Target, a DUF19 domain-containing protein from Caenorhabditis: MKNLAVIACLLLAITTTTFAQDYPCVDAKFQACQYNMAMQLGLNDTVSAQLFKDYTIMYNYFLYMFGRNPGQTADMLTVCNSLETFNLCMHGNRGCLDISNLIKKTDINNAYATEATYRQYSSFNCGPGINTLEHEGLTCPQRVLNTQANILQGCVQTYITNVANDGLNGCKYGQDLMNCWSAPFQTASCRRENGVATWWACEQNKVFVKTTFPSCPLACDEKFGPFFGASANWLDTHHKVVDGEHWFKMPDTVEKHGNELVTVDGVWLK

Starting binder, a nanobody (VHH): QVQLVETGGGLVQPGGSLRLSCTASGFTLKYAIMTWYRQAPGKQRELVAVIDPFTGEINYTDSVRGRFTISRDNTKNMVYLQMNSLKPEDTAVYYCNVYNSDSWGQGTQVTVSS

Structure prediction before any mutation:
């Protein structure tokens, strides 16, 4: 009994240290990586210094870049390449993105929103998100980003304000954000057959919300689910974490083999 | 609810000045690319000025460069257009907006006439 209690305490200490305390944060390296990323993005020096202190910089600029040239990927890839540069630079230093370190630089609302924005793009938009948009066709979803950015920004600002004032209802406010953000895409009716743009809009915000509230039972509207029908919990069936990497399952496709239609399973992508 | 409300228009003689204001509600304009447009009767809406908070760039259409100044006050969530040396061809309804947004306010009328 005494040896089992010691073993359990050691396992808890190791687990806690591994997740919370053993991930280093050297601020000078973080600032250098931040400036390298900002330089690739074309941000001025004043904005670059605030990139991880004011979430609206990253959030608004990435929306702008993703929507800037409808039908083209160049600005989306600029965002994604800058994130890859930052991730490579931050090797062994990613503890600086933990909430416990971000709140040393800014207020708690900005810290949560900055981390959530970073995960939305690094974990979704710059992998399965781009692949999904290319399947849908870029022009229509990019036009929504371009012409309705202020509405989308208002959705997230309302969410942050509501969570700041009433954190116990975070899951409700998270679902409200997902619905608010996907509505312009629903109204635009980008390629109705599979609802991919509306799904893309909803699912990236699910990643955003789950960064702060990982246990929330969040759902995208069933009529915007994958090609083959309504899906209430796309991430539960189309997302997994393997060795710390996020994988997304692409929608199934249908191929004609002779006179029969054959379903081809979607592949898993990082 | 996202809204943009333009004020400060009026009747002014040639060579005069006006300061237009744009109040944003429902979103924070500090890190938004903000614009002023104008629309003269029977013409298409045209870009007048752009303020880009990310690069620090400010750009004007050629016909107003040196006479108009775009600025913002982040503490009041407002954008301004200072219009000096006004000409009759500046007569239009003036609108503020987020760059490329298709959600328009009612605008504010500027009339330059003797």
């Amino acid at each position: 009994m005494k040896n089992l209690a010691v073993i359990a305490c050691l396992l808890l200490a190791i687990t806690t240290t591994t997740f919370a305390q053993d991930y280093p944060c050297v601020d000078a390296k973080f600032q250098a990586c931040q400036y390298n990323m900002a330089m690739q993005l074309g941000l001025n020096d004043t904005v670059s210094a605030q990139l991880f202190k004011d979430y609206t910089i990253m959030y608004n600029y990435f929306l702008y870049m993703f929507g800037r040239n409808p039908g083209q990927t160049a600005d989306m890839l600029t965002v994604c390449n800058s994130l890859e540069t930052f991730n490579l630079c931050m090797h062994g230093n990613r503890g600086c993105l933990d909430i416990s370190n971000l709140i040393k630089k800014t207020d708690i609302n900005n810290a949560y929103a900055t981390e959530a924005t970073y995960r939305q793009y690094s974990s979704f938009n710059c992998g399965p998100g781009i692949n999904t948009l290319e399947h849908e066709g870029l022009t229509c979803p990019q036009r929504v980003l371009n012409t309705q950015a202020n509405i989308l920004q208002g959705c997230v600002q309302t969410y942050i304000t509501n969570v700041a004032n009433d954190g116990l209802n975070g899951c409700k406010y998270g679902q409200d954000l997902m619905n608010c953000w996907s509505a312009p895409f629903q109204t635009a009716s980008c390629r109705r057959e599979n609802g991919v743009a509306t799904w893309w809009a909803c699912e990236q915000n699910k990643v955003f919300v789950k960064t702060t509230f990982p246990s929330c039972p969040l759902a995208c509207d069933e009529k915007f689910g994958p090609f083959f029908g309504a899906s209430a919990n796309w991430l539960d069936t189309h997302h997994k974490v393997v060795d710390g990497e996020h994988w997304f399952k692409m929608p199934d496709t249908v191929e004609k083999h002779g006179n029969e239609l054959v379903t081809v399973d979607g592949v898993w992508l990082k | 609810q996202v809204q943009l409300v333009e004020t400060g228009g009026g009747l002014v003689q040639p060579g005069g000045s006006l300061r237009l204001s744009c109040t944003a509600s429902g979103f924070t304009l500090k890190y938004a690319i903000m614009t002023w447009y104008r629309q003269a009767p029977g013409k298409q809406r045209e870009l007048v000025a752009v303020i880009d908070p990310f690069t620090g760039e400010i750009n004007y259409t050629d016909s107003v460069r040196g006479r108009f100044t775009i600025s913002r006050d982040n503490t009041k969530n407002m954008v301004y257009l200072q219009m000096n040396s006004l000409k009759p061809e500046d007569t239009a309804v003036y609108y503020c907006n987020v760059y490329n947004s298709d959600s328009w306010g009612q605008g504010t009328q500027v009339t330059v006439s003797s």

The site was largely helical (both chains are numbered sequentially, without an antibody scheme). On one side, nanobody CDR1 and CDR2 met target Leu43, Val47, Ile57, Tyr61 and Tyr64, interspersed with the polar Asn44, Asp54 and Asn60. On the other, CDR3, the start of CDR1 and framework Val2 met target Asn146, Thr147, Asn150 and Gln157.

All structures and binding effects described here were computed, not measured. Each variant was built from and compared with the reference, the best design up to that point.

## Variant 1: p.Gly56Thr, p.Asp102Gln

Binder Gly56 (CDR2) grazed target Asn44, while Asp102 (CDR3) lay against target Thr147, their backbones hydrogen-bonded. Predicted binding strength for the variant was far lower than for the reference. No reliable complex emerged, and the effects of the two mutations could not be separated.

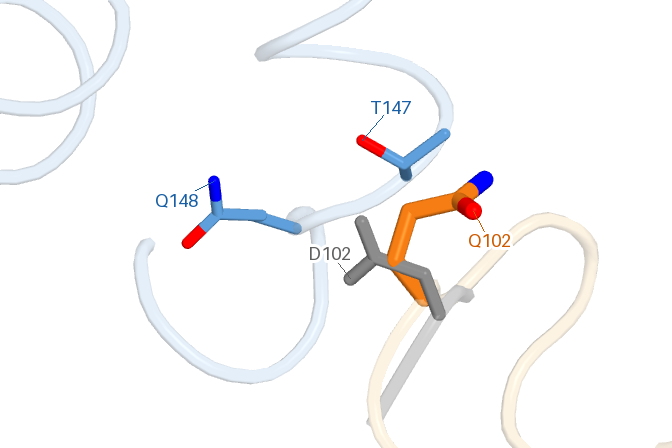
Binder p.Asp102Gln, overlaid on the reference pose, with the old side chain gray, the new one orange, and target Thr147 and Gln148 blue. Dashes in these pictures mark polar contacts in a single prediction; the description keeps to bonds found in a majority of the models.

## Variant 2: p.Asn100Thr

In CDR3, Asn100 rested on target Asn146 and hydrogen-bonded to it. As a result of the mutation, much predicted affinity was lost. The binding mode became uncertain; threonine's short, branched side chain may have been unable to reach the same partner.

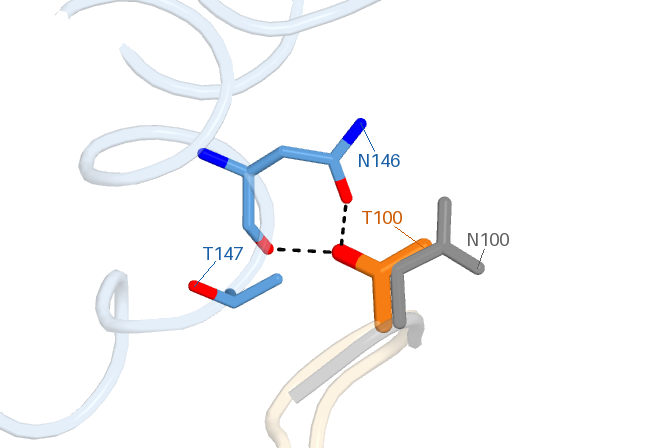
Binder p.Asn100Thr beside target Asn146 and Thr147.

## Variant 3: p.Ile33Arg, p.Thr55Lys

Binder Ile33 (CDR1) packed against target Tyr64, and Thr55 (CDR2) lightly contacted target Gly42 and Asn44. In modelled binding, the variant was severely impaired. It could not be placed with confidence. Exchanging a compact hydrophobe for a long, charged arginine was a plausible cause, although neither mutation was tested alone.

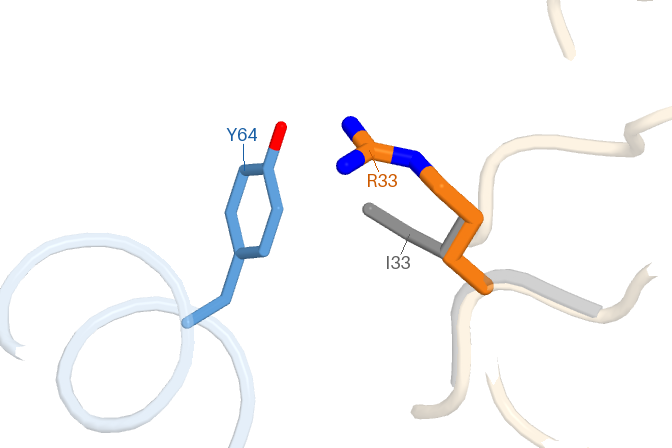
Binder p.Ile33Arg, overlaid on the reference pose, with target Tyr64.

## Variant 4: p.Tyr31Leu

In CDR1, Tyr31 spanned target Val47, Asp54, Thr56 and Ile57, and its backbone hydrogen-bonded to target Asn60. The variant's computed affinity, set against the reference, came out far behind. No dependable pose was found. Leucine perhaps fitted this partly polar surface less well than a flat aromatic ring.

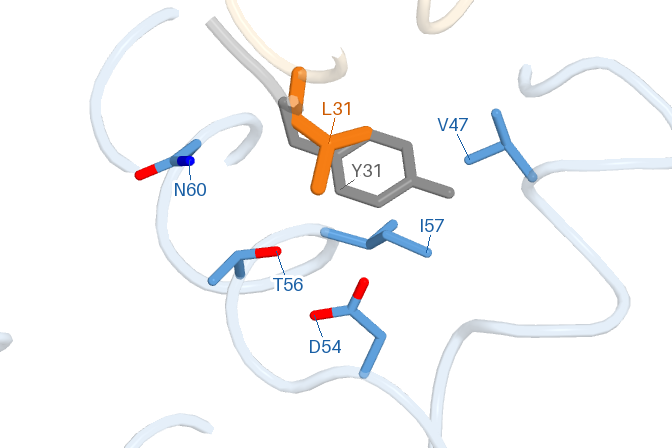
Binder p.Tyr31Leu with target Val47, Asp54, Thr56, Ile57 and Asn60.

## Variant 5: p.Phe27His, p.Thr55Tyr

Binder Phe27 (CDR1) leaned on target Asn150, while Thr55 skirted target Gly42 and Asn44. With these mutations, predicted binding was sharply down versus the reference. The interface was left undefined. Either a more polar ring at position 27 or a rigid, bulky one at 55 could have been responsible.

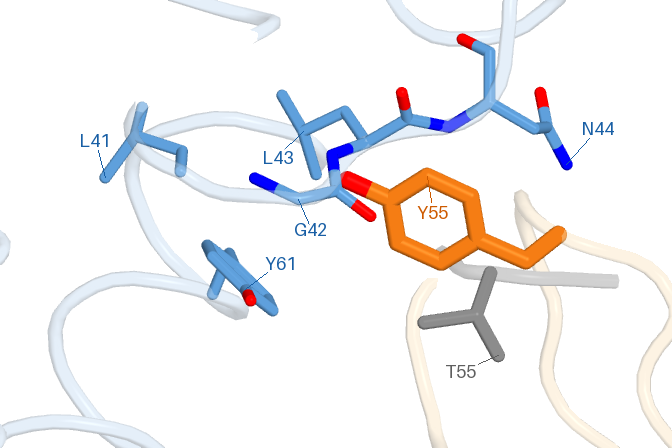
Binder p.Thr55Tyr, overlaid on the reference pose, near target Gly42, Asn44 and Tyr61.

## Variant 6: p.Phe54Trp

In CDR2, Phe54 sat among target Leu43, Ile57, Asn60 and Tyr61, with its backbone hydrogen-bonded to target Asn44. Modelled binding seemed far weaker than for the reference. No convincing complex formed, possibly because the larger indole overfilled the space and displaced the loop's backbone.

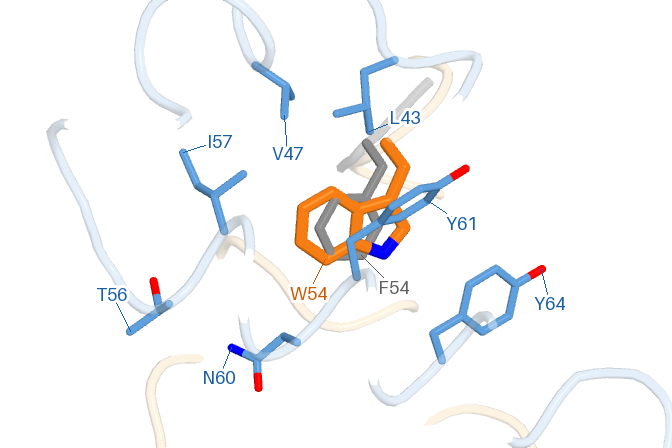
Binder p.Phe54Trp among target Leu43, Ile57, Asn60 and Tyr61.

## Variant 7: p.Tyr31Phe, p.Asp102Gly

These mutations removed the hydroxyl of binder Tyr31, which covered the patch around target Asp54, and the side chain of binder Asp102, which adjoined target Thr147. The result was a large loss of predicted affinity. No trustworthy pose remained, and the pair did not establish whether the hydroxyl mattered.

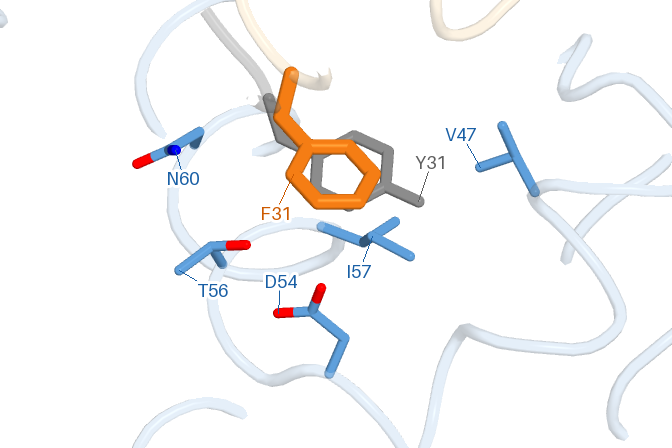
Binder p.Tyr31Phe with target Val47, Asp54, Thr56, Ile57 and Asn60.

## Variant 8: p.Asp102Gly

Binder Asp102, which packed and paired backbones with target Thr147, was mutated alone. Binding was predicted to be greatly impaired. The model settled on no clear orientation; glycine may have both removed packing and loosened the hydrogen-bonded backbone. This mutation could therefore have accounted for the preceding outcome by itself.

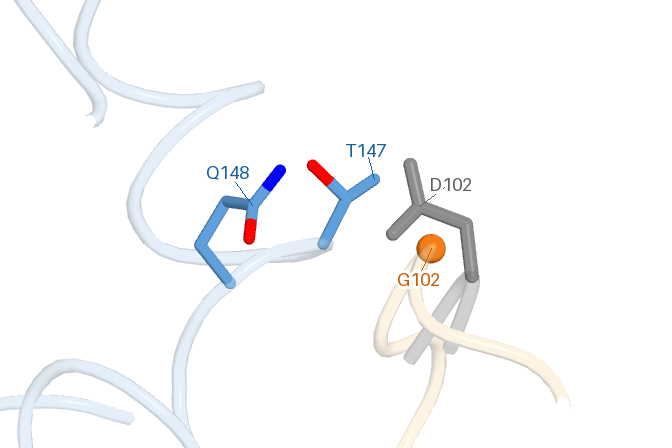
Binder p.Asp102Gly beside target Thr147 and Gln148.

## Variant 9: p.Thr55Arg

Binder Thr55 made only marginal contact with target Gly42 and Asn44. The variant's predicted affinity came out ahead of the reference. Arg55 lay against target Tyr61 and hydrogen-bonded to it, suggesting that its reach and guanidinium group outweighed any repulsion from nearby target Arg68. The earlier lysine and tyrosine each had a companion mutation, so neither offered a clean comparison. This variant became the reference.

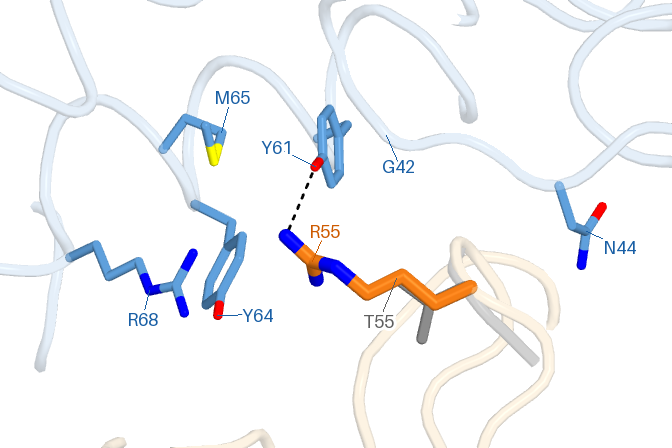
Binder p.Thr55Arg with target Gly42, Asn44, Tyr61 and Arg68.

## Variant 10: p.Gly56Tyr, p.Asn100Tyr

Binder Gly56 brushed target Asn44, and Asn100 hydrogen-bonded to target Asn146. With tyrosine at both positions, computed binding was steeply down versus the reference. The contacts could not be assigned reliably. Either ring might have crowded the interface, and replacing glycine might also have strained CDR2.

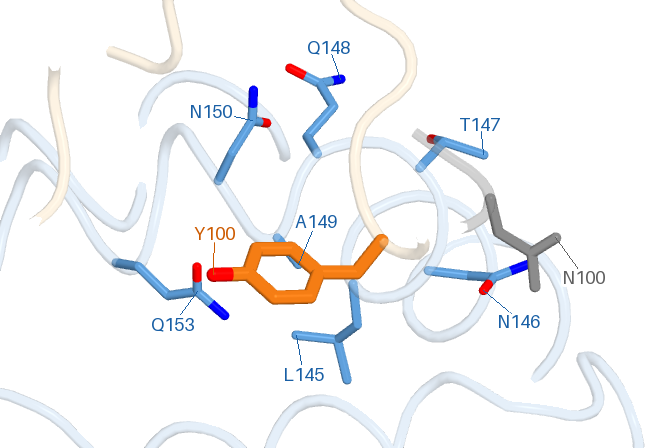
Binder p.Asn100Tyr, overlaid on the reference pose, near target Asn146, Thr147 and Asn150.

## Variant 11: p.Ile33Val

Binder Ile33, which rested against target Tyr64, was shortened by one carbon. Predicted binding strength was lower than for the reference. Val33 still met the same ring, but probably covered less of it.

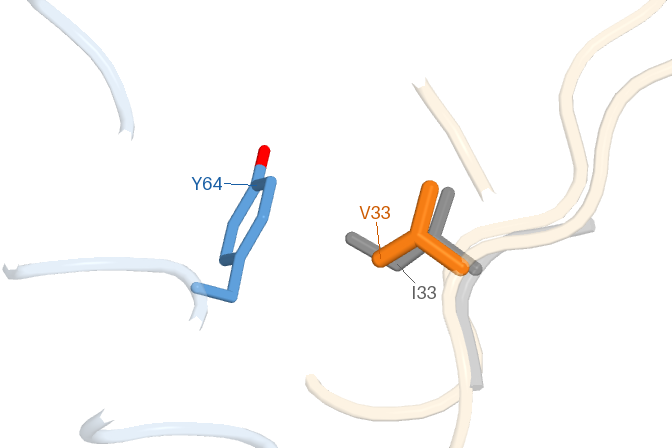
Binder p.Ile33Val beside target Tyr64.

## Variant 12: p.Ala32Phe, p.Ile33Asp

In CDR1, Ala32 just reached target Asn60, and Ile33 contacted target Tyr64. With both mutated, much of the computed affinity was lost. No credible pose resulted. A carboxylate facing an aromatic ring was a likely liability, although added bulk at position 32 could also have contributed.

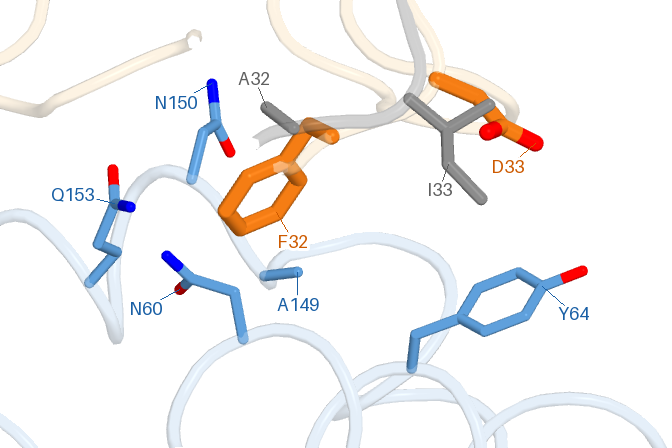
Binder p.Ala32Phe and p.Ile33Asp with target Asn60, Tyr64 and Gln153.

## Variant 13: p.Asn100Gln, p.Ser101Asn

In the reference's CDR3, Asn100 hydrogen-bonded to target Asn146, while Ser101 skimmed target Asn146, Thr147 and Asn150. In predicted binding, the variant was essentially unchanged. Gln100 kept the packing and hydrogen bond, consistent with an amide suiting this position. Asn101 packed against target Thr147 and hydrogen-bonded to target Asn150, without evident net benefit. Neither mutation was retained.

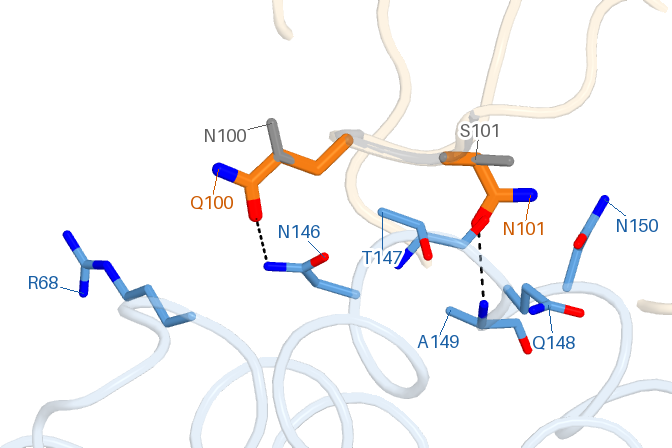
Binder p.Asn100Gln and p.Ser101Asn with target Asn146, Thr147 and Asn150.

## Variant 14: p.Pro53Phe

In CDR2, Pro53 made glancing contact with target Asn44 and Val47. Set against the reference, the variant's modelled affinity fell far behind. Phe53 touched the same residues just as lightly, so the contacts did not explain the result. Proline may have held the loop in shape for neighbouring Phe54.

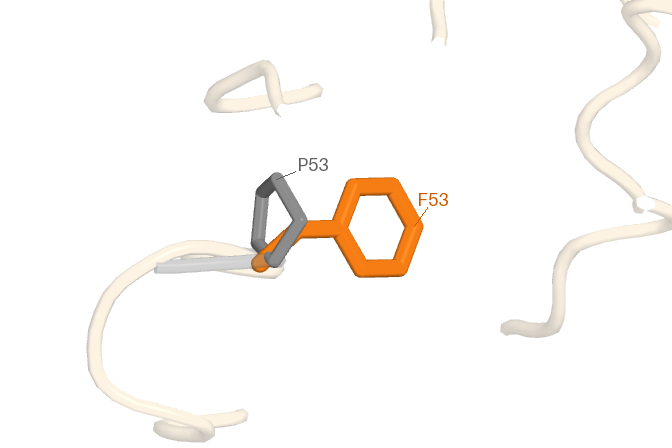
Binder p.Pro53Phe, with no target residue near enough to be drawn.

## Variant 15: p.Gly26Gln, p.Phe54Ile

Binder Gly26 (CDR1) bordered target Gly154 and Gln157, while Phe54 nestled against target Leu43, Ile57, Asn60 and Tyr61. The mutations sent predicted binding far below the reference. No pose could be trusted. Branched isoleucine may have been a poor substitute for the ring, though the loss of glycine was an alternative explanation.

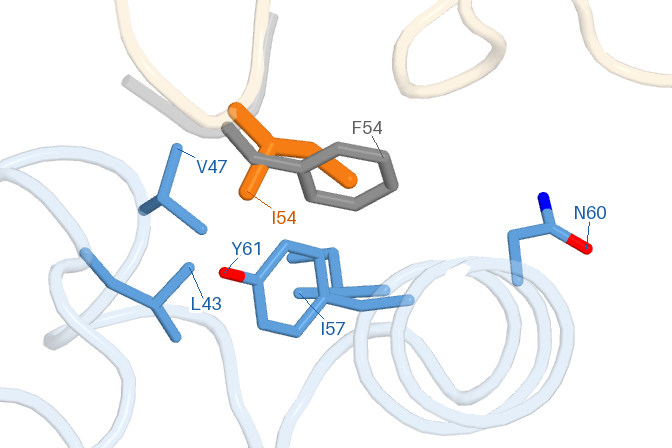
Binder p.Phe54Ile among target Leu43, Val47, Ile57, Asn60 and Tyr61.

## Variant 16: p.Tyr31Gly

This mutation removed the binder side chain that covered target Val47, Asp54, Thr56 and Ile57. Computed binding seemed weaker than for the reference. Gly31 only grazed target Thr56, Ile57 and Asn60, but binder Phe27 gained packing with target Gln153, as did Lys30 with target Asp54. These adjustments may have softened the loss relative to leucine, which was, however, tested on the earlier reference.

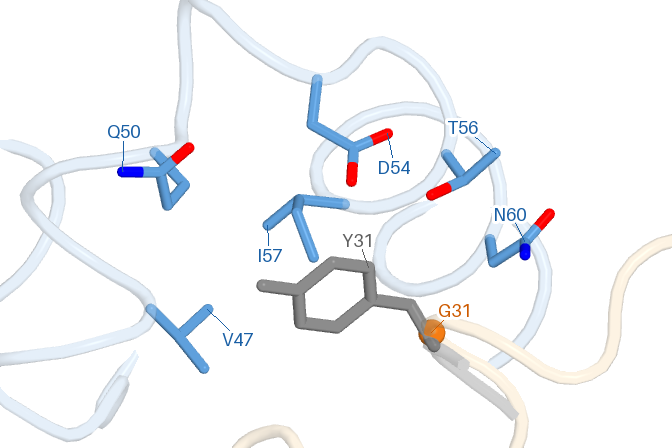
Binder p.Tyr31Gly with target Val47, Asp54, Thr56, Ile57 and Asn60.

## Variant 17: p.Ala32Asn, p.Tyr99Leu

Binder Ala32 scarcely contacted target Asn60, and Tyr99 (CDR3) lay against target Tyr64. As a result of the two mutations, a large amount of predicted affinity was gained. Asn32 hydrogen-bonded to target Gln153, whereas Leu99 only brushed target Tyr64 and Asn146. Elsewhere, binder Val2 gained packing with target Ile151, and Tyr31 lost its packing with target Val47. The new hydrogen bond, easier seating with a smaller residue at 99, or both may have helped; neither mutation was isolated. Both were carried forward.

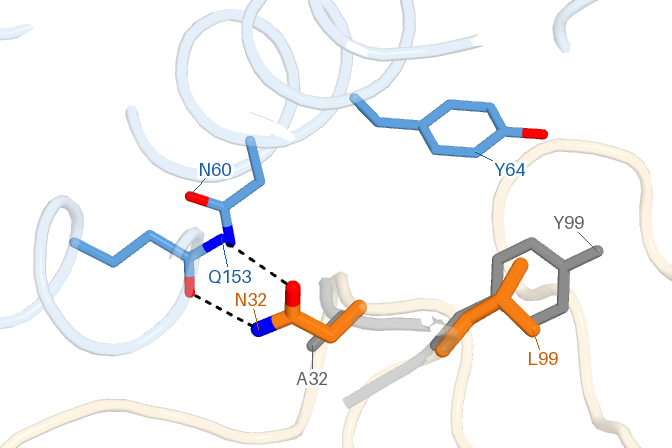
Binder p.Ala32Asn and p.Tyr99Leu with target Asn60, Tyr64 and Gln153.

## Final design and target preferences

The best design combined p.Ala32Asn, p.Thr55Arg and p.Tyr99Leu. It had a confidently modelled interface and was predicted to bind far better than the starting nanobody.

Final sequence: QVQLVETGGGLVQPGGSLRLSCTASGFTLKYNIMTWYRQAPGKQRELVAVIDPFRGEINYTDSVRGRFTISRDNTKNMVYLQMNSLKPEDTAVYYCNVLNSDSWGQGTQVTVSS

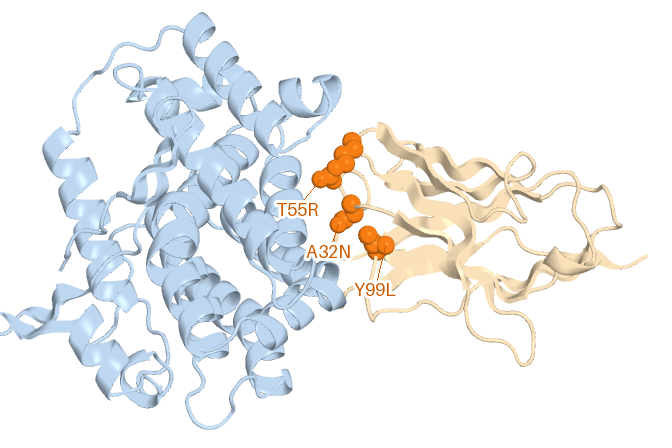
The final complex, with the target pale blue, the binder pale orange, and side chains differing from the start as orange spheres.

On the more hydrophobic side of the site, the predictions favored closely fitted binder side chains: Phe54 against target Leu43, Asn60 and Tyr61, with Pro53 preceding it; Tyr31 over target Asp54 and Ile57; and Ile33 against target Tyr64. On the polar side, they favored an amide at binder position 100 for target Asn146, and Asp102 alongside target Thr147. Binder Val2 and Phe27 covered target Asn150, and Lys30 formed a salt bridge with target Asp54, although none of these three was tested individually.

Both predicted gains involved giving a small, lightly engaged residue a longer, hydrogen-bonding side chain: Arg55 toward target Tyr61 and, together with Leu99, Asn32 toward target Gln153. The predictions disfavored enlarging binder Phe54 to tryptophan, exchanging Pro53 for phenylalanine, trimming Ile33, replacing Tyr31 with leucine or glycine, and placing threonine at 100 or glycine at 102.